The binder covers a patch of human Hikeshi where strands and loops meet: a nonpolar surface rich in methionine and proline, edged with acidic side chains. It is a helical minibinder of 97 residues.

Target sequence: MFGCLVAGRLVQTAAQQVAEDKFVFDLPDYESINHVVVFMLGTIPFPEGMGGSVYFSYPDSNGMPVWQLLGFVTNGKPSAIFKISGLKSGEGSQHPFGAMNIVRTPSVAQIGISVELLDSMAQQTPVGNAAVSSVDSFTQFTQKMLDNFYNFASSFAVSQAQMTPSPSEMFIPANVVLKWYENFQRRLAQNPLFW

Starting binder: SDRERLILLAKWAAILLRKALRYARQGNTEEAKELIEKAILYLRRIEKLATTPEEEEIVEQAIEAAQEALQLLEQGKPDEVEEILQEAIELLEELIQ

The predicted pose of the binder on its target:
């Protein structure tokens, strides 16, 4: 039903169902995470008039879970990027997960998804600047990652005069990386959801 | 595949019926009825995807249970609704397996 993605990690697609309408993803080593992507899996959307409230939970200094409302996923916004880097010492939100009896280590946080009526979701206020636009924010995040990759890969580019002849080594001409980068940017500008 | 679609529809229908059961327990009869009606729409889509006699029988029984639950809510018999909704949810769990 749902997916959860952190940059540089494998996508999670097997949420733990903790109630009939509640799903959880574990985030080990959450202190190194700045952004989380939450998205709908499959071709069957939420039932009409329903959506998902997305929460972030981390253990406080006493090991007790602190839940914070990040924002929403809906049929109109089936994916969203949330900033969590500033939330690791914030105050909790009202939340529907109750006292979950899940053993936590100090380095493991959770993403919670609660299936709710849109009318109920409309009365909820996400914490701070956690919520980011699903399309524009994902496009900006993807662009920043691509810029980082291009700059990193380009730092290893060598000229023909600097190449070391070795049959086991392969080299990518720097202009190929640039052409790919420019083509990818153009595709994103034309269709931010082409991915 | 049609089987993957059937499973997803059954999962959504089970969520709708479980929420309806919660609303019925709280005395929120109108909200419970709306959720059951939505669940029936999903069950009818499952019926179109069913390919085995077992699947067809399970979904037919689930529809009958959900329709009976609607009638019981309209009659003001919430105690009887819980058992019927639980039966429909269990039938959906059989489809998912």
């Amino acid at each position: 039903m749902f997916g959860c993605l952190v940059a540089g990690r494998l996508v999670q697609t097997a949420a733990q169902q903790v109630a009939e309408d509640k799903f959880v993803f574990d985030l080990p080593d959450y202190e190194s995470i700045n952004h989380v992507v939450v998205f709908m899996l499959g071709t069957i959307p939420f039932p009409e008039g329903m959506g998902g409230s997305v929460y972030f939970s981390y253990p406080d200094s006493n090991g007790m879970p602190v839940w914070q409302l990040l924002g929403f996923v809906t049929n109109g916004k089936p994916s969203a990027i949330f900033k969590i880097s500033g939330l690791k010492s914030g105050e909790g939100s009202q939340h529907p997960f109750g006292a979950m009896n899940i053993v936590r280590t100090p380095s493991v946080a959770q993403i919670g998804i609660s299936v709710e009526l849109l009318d109920s979701m409309a009365q909820q206020t996400p914490v701070g600047n956690a919520a980011v636009s699903s399309v524009d924010s994902f496009t900006q995040f993807t662009q920043k990652m691509l810029d980082n990759f291009y700059n990193f890969a380009s730092s290893f580019a060598v000229s023909q005069a600097q190449m070391t002849p070795s049959p086991s080594e392969m080299f990518i001409p720097a202009n190929v990386v640039l052409k790919w980068y420019e083509n990818f940017q153009r595709r994103l500008a034309q269709n931010p959801l082409f991915w | 595949s049609d089987r993957e679609r059937l499973i997803l529809l059954a999962k959504w229908a089970a969520i709708l019926l479980r929420k309806a059961l919660r609303y019925a327990r709280q005395g929120n009869t109108e909200e419970a009825k709306e959720l059951i009606e939505k669940a029936i729409l999903y069950l009818r889509r499952i019926e179109k995807l069913a390919t085995t006699p077992e699947e067809e029988e399970i979904v037919e029984q689930a529809i009958e249970a959900a329709q009976e639950a609607l009638q019981l809510l309209e009659q003001g018999k919430p105690d009887e609704v819980e058992e019927i909704l639980q039966e429909a949810i269990e039938l959906l769990e059989e489809l998912i397996q």

Helix 1 makes most of the starting interface. Its W12 nestles among target M1, M40, V115 and the loop from I44 to P47, hydrogen bonding to that loop's backbone. Further along, binder K19 and R22 form salt bridges with the acidic edge at target E20 and D21.

All structures here, and all verdicts on whether binding rises, falls or holds steady, come from computation rather than measurement. Each variant is built on and compared with the working design, meaning the best so far. Residues belong to the binder unless marked as the target's.

## Variant 1: Two sites on helix 1

What does K11R/Y23L do?

Prediction: The pair is predicted to improve binding slightly, and it becomes the working design. R11 rests against target M1 as the lysine did, and L23, like the tyrosine, only grazes target L117. Elsewhere, L16 gains target M50 and L35 gains target L117, while I15 and R18 lose some packing. Neither mutation can be credited alone.

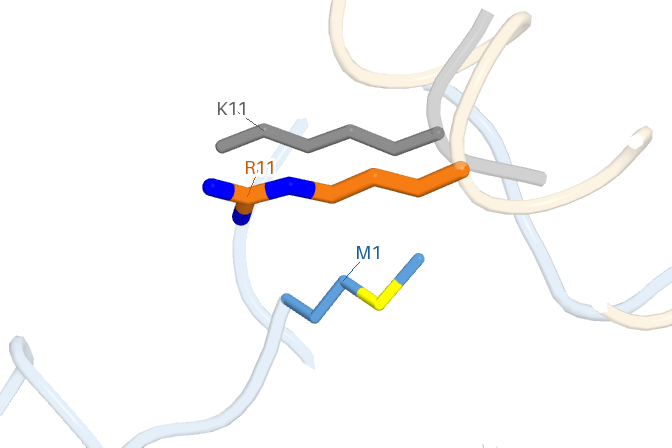
K11R beside target M1, with the old side chain in gray, the new one in orange and the target in blue. Only one of the repeated predictions is pictured each time, with dashes for its possible hydrogen bonds; some don't hold up in repeat predictions, and the text doesn't count them.

## Variant 2: A ring at 15

How does R11K/I15F fare?

Prediction: It is expected to reduce affinity sharply and is dropped. I15 sits against target E20, D21 and V115, whereas the variant has no reliable bound arrangement. The starting design accommodates K11, so the bulky phenylalanine is the likelier cause.

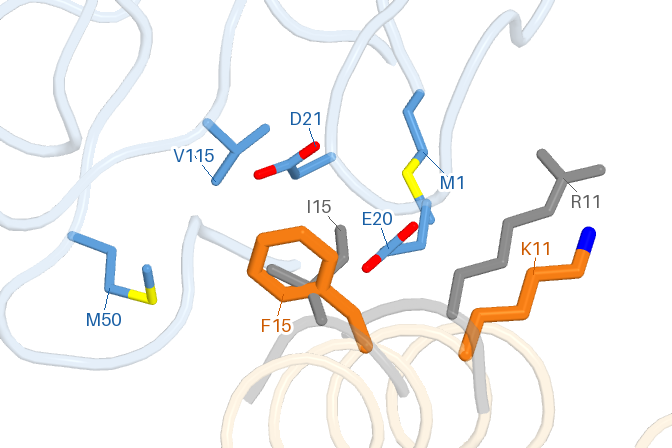
R11K/I15F with target M1, E20, D21, M50 and V115.

## Variant 3: Leucine at 15

What about R11K/I15L?

Prediction: This too is expected to hurt badly, and the working design stays. The binder cannot be placed with confidence, leaving no new contacts to compare. Leucine matches isoleucine in size but branches further from the backbone, which suggests that shape matters at 15.

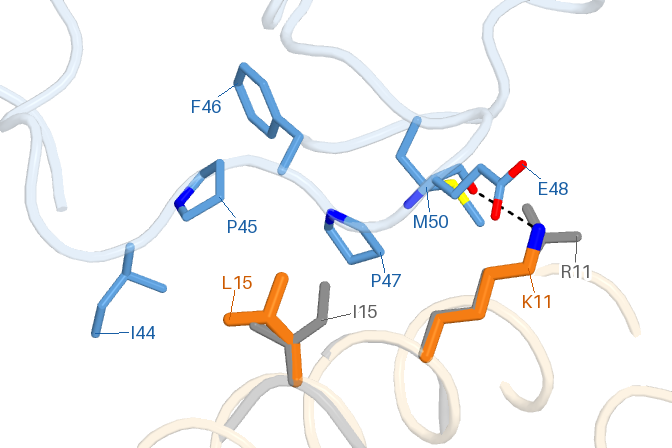
R11K/I15L, with the old binder overlaid on the new pose, near target I44 to E48 and M50.

## Variant 4: Threonine at 16

What happens with L16T alone?

Prediction: The mutation is predicted to impair binding severely and is discarded. L16 lies on target P47 and M50, and with threonine no dependable pose emerges. A shorter, more polar side chain probably cannot cover these nonpolar neighbours.

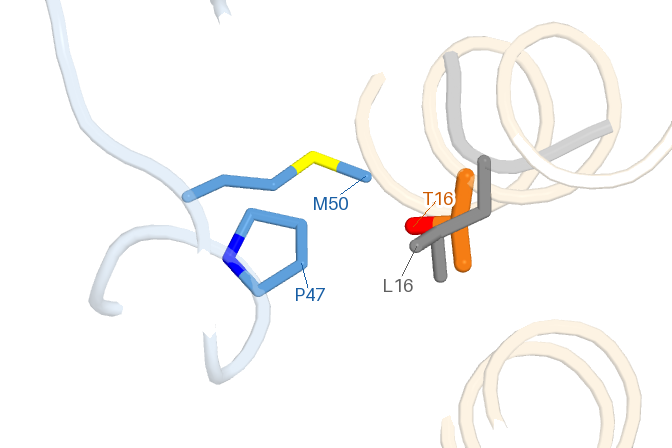
L16T with target P47 and M50.

## Variant 5: Positions 8 and 11

Does L8T/R11K change the picture?

Prediction: It is expected to enhance affinity, and both mutations carry forward. T8 keeps leucine's contact with target I44 but gives up target M1. K11 still touches that methionine and adds a hydrogen bond to target Q17. Meanwhile, R5 gains packing with target I44 as W12 loses it, and I15 reaches target M50. The new hydrogen bond may contribute, though its effect is not isolated.

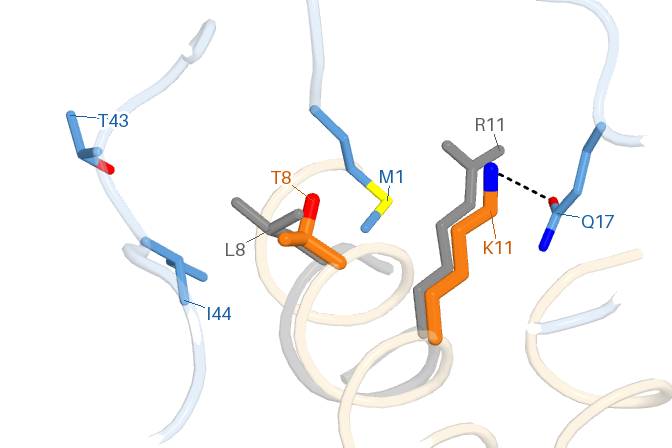
L8T/R11K with target M1, Q17, T43 and I44.

## Variant 6: Two leucines

Where does T8L/Q26L lead?

Prediction: The pair is expected to hurt, so it is set aside. L8 regains target M1 and W12 engages target I44 more closely, but R5 loses that isoleucine and K11 loses its bond to target Q17. Position 26 has no lasting target contact either way, which points tentatively to leucine at 8.

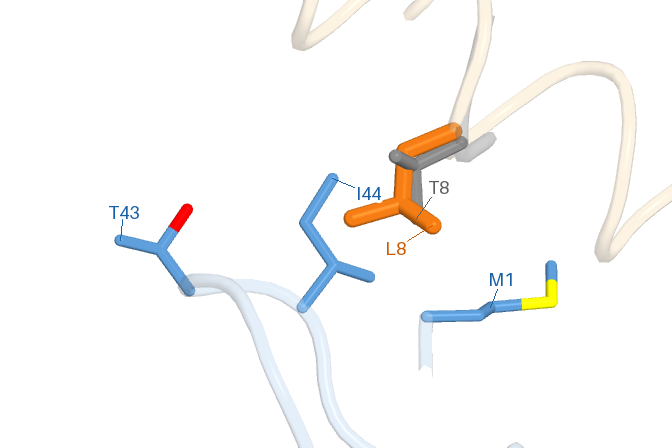
T8L with target M1, T43 and I44.

## Variant 7: Charge at 22

What does the charge reversal R22E bring?

Prediction: R22E is predicted to improve binding and joins the working design. Arginine sits near the positive target K22, while glutamate sits near the negative target D21, so one repulsion replaces another. W12 recovers packing and a backbone hydrogen bond with target I44. That may account for the gain, which the local charges do not readily explain.

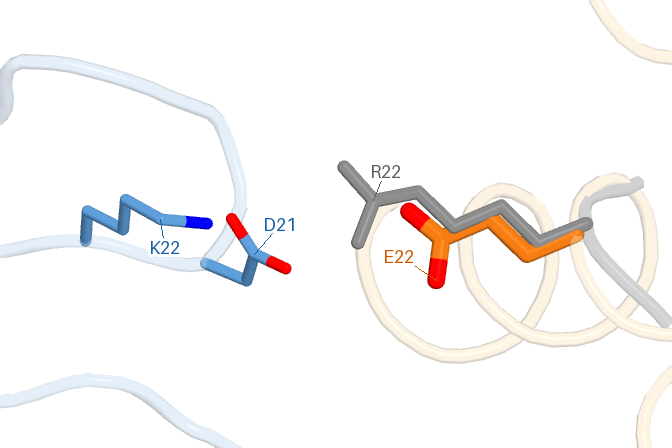
R22E with target D21 and K22.

## Variant 8: Positions 8, 22 and 23

How does T8L/E22R/L23F compare?

Prediction: The trio is expected to reduce affinity greatly and is not kept. L8 adds target M1, F23 makes fuller contact with target L117, and R22 forms a salt bridge with target D21, though again near target K22. Against that, I15 loses target M50 and L35 loses target L117. Undoing the favourable R22E probably contributes, and F23 may displace L35.

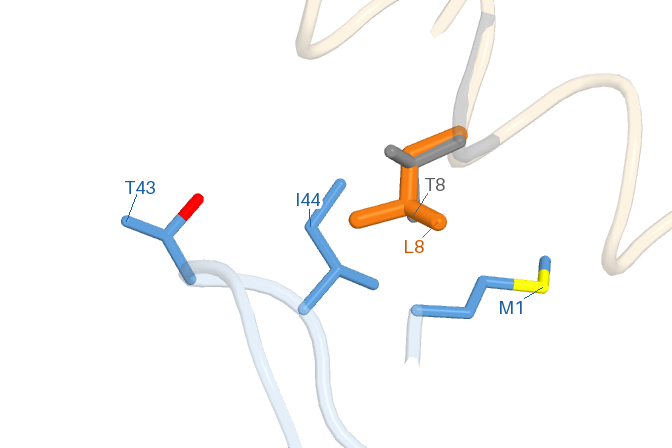
T8L in this variant, beside target M1, T43 and I44.

## Variant 9: The middle of helix 1

What comes of K11M/W12I/I15H/L16I?

Prediction: Together these are predicted to impair binding severely, and none is retained. The original four span the nonpolar patch from target M1 to M50, and their replacements yield no trustworthy pose. Losing W12 is a plausible cause, since isoleucine has neither its broad ring nor its side-chain hydrogen bond donor, but positions 15 and 16 also appear sensitive.

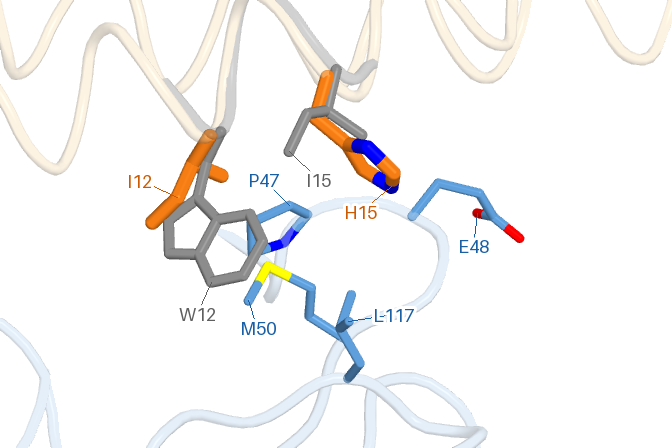
W12I/I15H, with the old binder overlaid on the new pose, near target P47, E48, M50 and L117.

## Variant 10: A ring at 8

What is the effect of T8F/E22R?

Prediction: It is expected to hurt greatly and is rejected. T8 touches target I44, but the variant's placement is too uncertain to assign contacts. Earlier designs dock with R22, so the ring at 8 may be too large for its site.

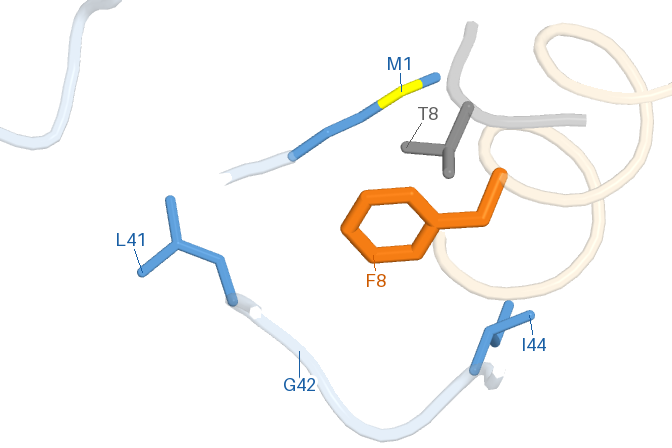
T8F with target M1, L41, G42 and I44.

## Variant 11: Across three helices

How does T8I/E31R/L41E/E93K perform?

Prediction: This set is expected to enhance affinity and becomes the working design. I8 keeps threonine's contact with target I44. Position 31, previously unengaged, forms a salt bridge with target D119, and E93K turns repulsion from target E20 into packing and a salt bridge. Position 41 stays off the interface, while W12 loses packing with target I44. Better charge matching is a reasonable explanation, though no mutation is tested alone.

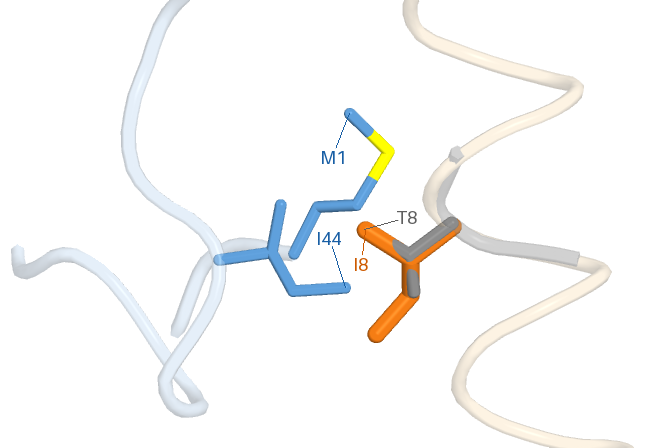
T8I with target M1 and I44.

## Variant 12: Helices 1 and 4

What follows from L9A/Q86R/E90K?

Prediction: It is predicted to impair binding and is left behind. Alanine loses L9's contact with target I44. R5's packing and W12's hydrogen bond to that residue also go, as does W12's contact with target M40. K90 removes a repulsion from target E20, but neither it nor R86 finds a steady partner. Lost packing seems to outweigh the charge relief.

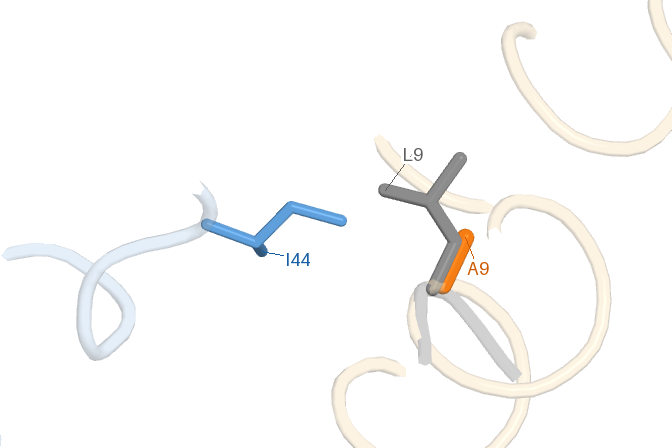
L9A with target I44.

## Variant 13: Charges on helix 2

Does E30K/K38R make a difference?

Prediction: Binding is predicted to stay about the same, so the working design stands. R38 leans on target E48 and hydrogen bonds to its backbone, where lysine only brushed it. Position 30 remains out of contact. Competition from water may limit the new bond's value.

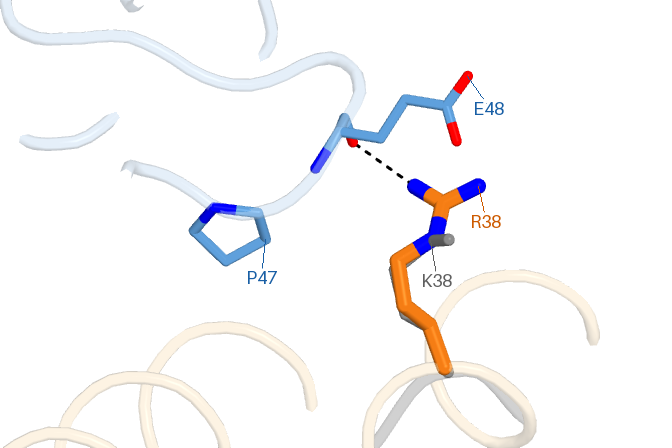
K38R with target P47 and E48.

## Variant 14: Positions 34 and 90

And E34Y/E90R?

Prediction: Affinity is expected to be essentially unchanged, and the pair is not adopted. Y34 hydrogen bonds to target E48, where glutamate had no stable contact. R90 removes the like charge near target E20 without pairing with it. These apparently favourable changes do not explain the flat result.

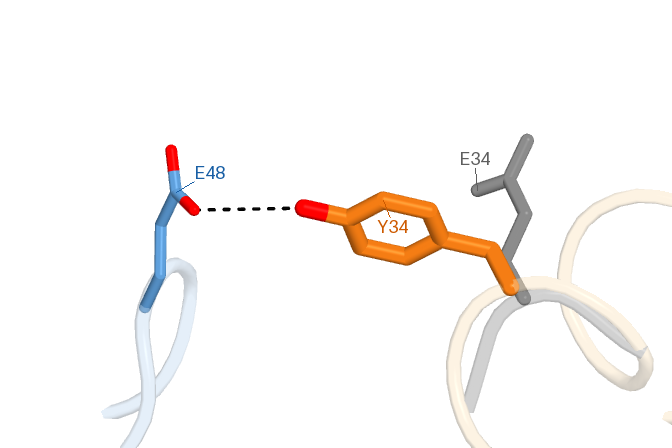
E34Y with target E48.

## Variant 15: Positions 14 and 35

What does A14R/L35V do to the interface?

Prediction: It is predicted to impair binding greatly and is discarded. R14 forms a salt bridge with target E20, which alanine scarcely reached, while the shorter V35 loses a light touch on target L117. Although W12, I15 and R18 gain some packing, K11, I15 and K93 lose contacts with target Q17, M50 and E20, respectively. Arginine may crowd this edge, but valine could share the blame.

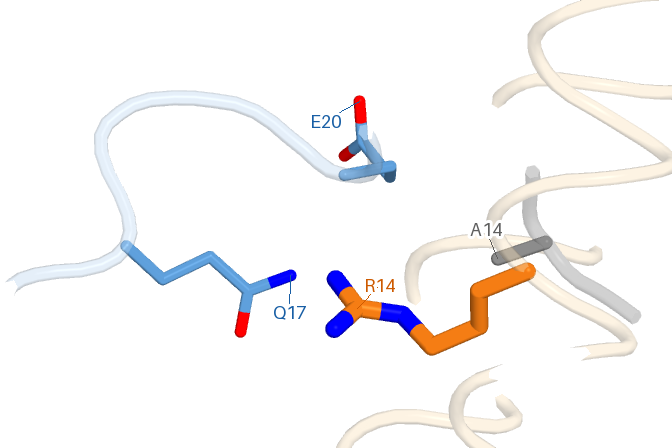
A14R with target Q17 and E20.

## Variant 16: An arginine and two tyrosines

How does Q26R/E34Y/I96Y turn out?

Prediction: The combination is expected to help, and all three enter the working design. None of the old side chains holds a target contact. R26 still has none, Y34 skims target E48, and Y96 just reaches target Q17 and E20. Such faint contacts leave the gain largely unexplained.

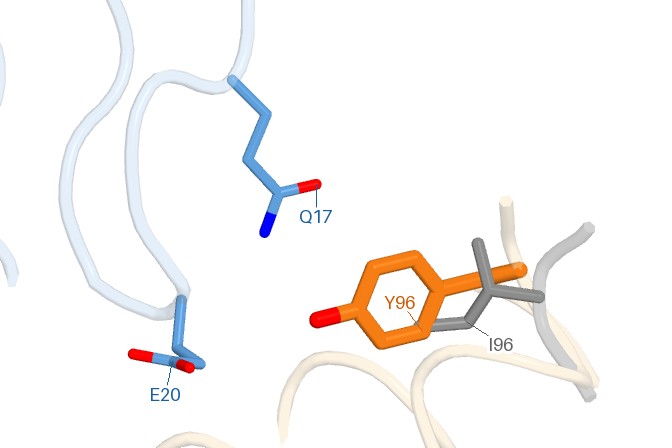
I96Y with target Q17 and E20.

## Variant 17: Methionine at 5

What changes with R5M?

Prediction: It is expected to leave affinity about level and is not carried forward. Methionine lies against target I44 as arginine does, suggesting that either long side chain can supply this contact. W12 gains packing with target I44 and Y34 bonds to target E48, while L35 loses target L117.

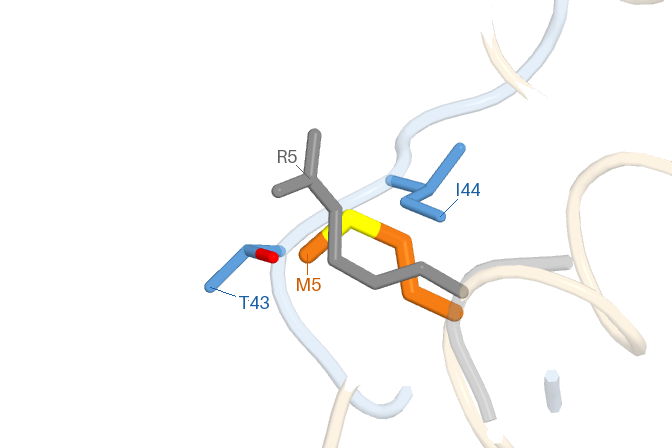
R5M with target T43 and I44.

## What Hikeshi wants from a binder

The best design is variant 16. Relative to the start it carries L8I/R22E/Y23L/Q26R/E31R/E34Y/L41E/E93K/I96Y, a set predicted to improve binding greatly, with a confidently modelled interface.

Final binder: SDRERLIILAKWAAILLRKALELARRGNTERAKYLIEKAIEYLRRIEKLATTPEEEEIVEQAIEAAQEALQLLEQGKPDEVEEILQEAIELLKELYQ

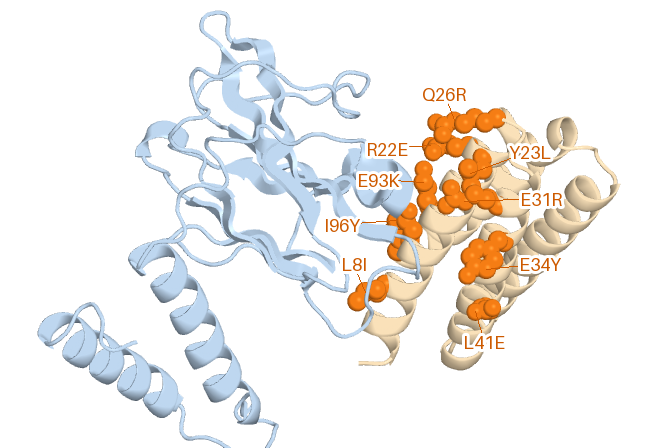
The final complex, with the target in pale blue, the binder in pale orange and side chains that differ from the start as orange spheres.

The predictions favour keeping the centre of helix 1 intact. That means tryptophan at 12 for the nonpolar patch and loop backbone, isoleucine at 15 against target M50 and V115, and leucine at 16 over target P47 and M50. K11 and K19 flank them, bonding to target Q17 and D21, respectively. Around target I44, the preferred designs keep L9 and carry a compact, beta-branched threonine or isoleucine at 8, although neither position is varied alone.

At the acidic edge, the favoured design pairs R18 and K93 with target E20, and R31 with target D119. Positive charge is not preferred everywhere: glutamate beats arginine at 22, and the variant with arginine at 14 fares poorly. The predictions argue against rings at 8 or 15, leucine at 15, threonine at 16, and new salt bridges that come at the cost of existing nonpolar packing.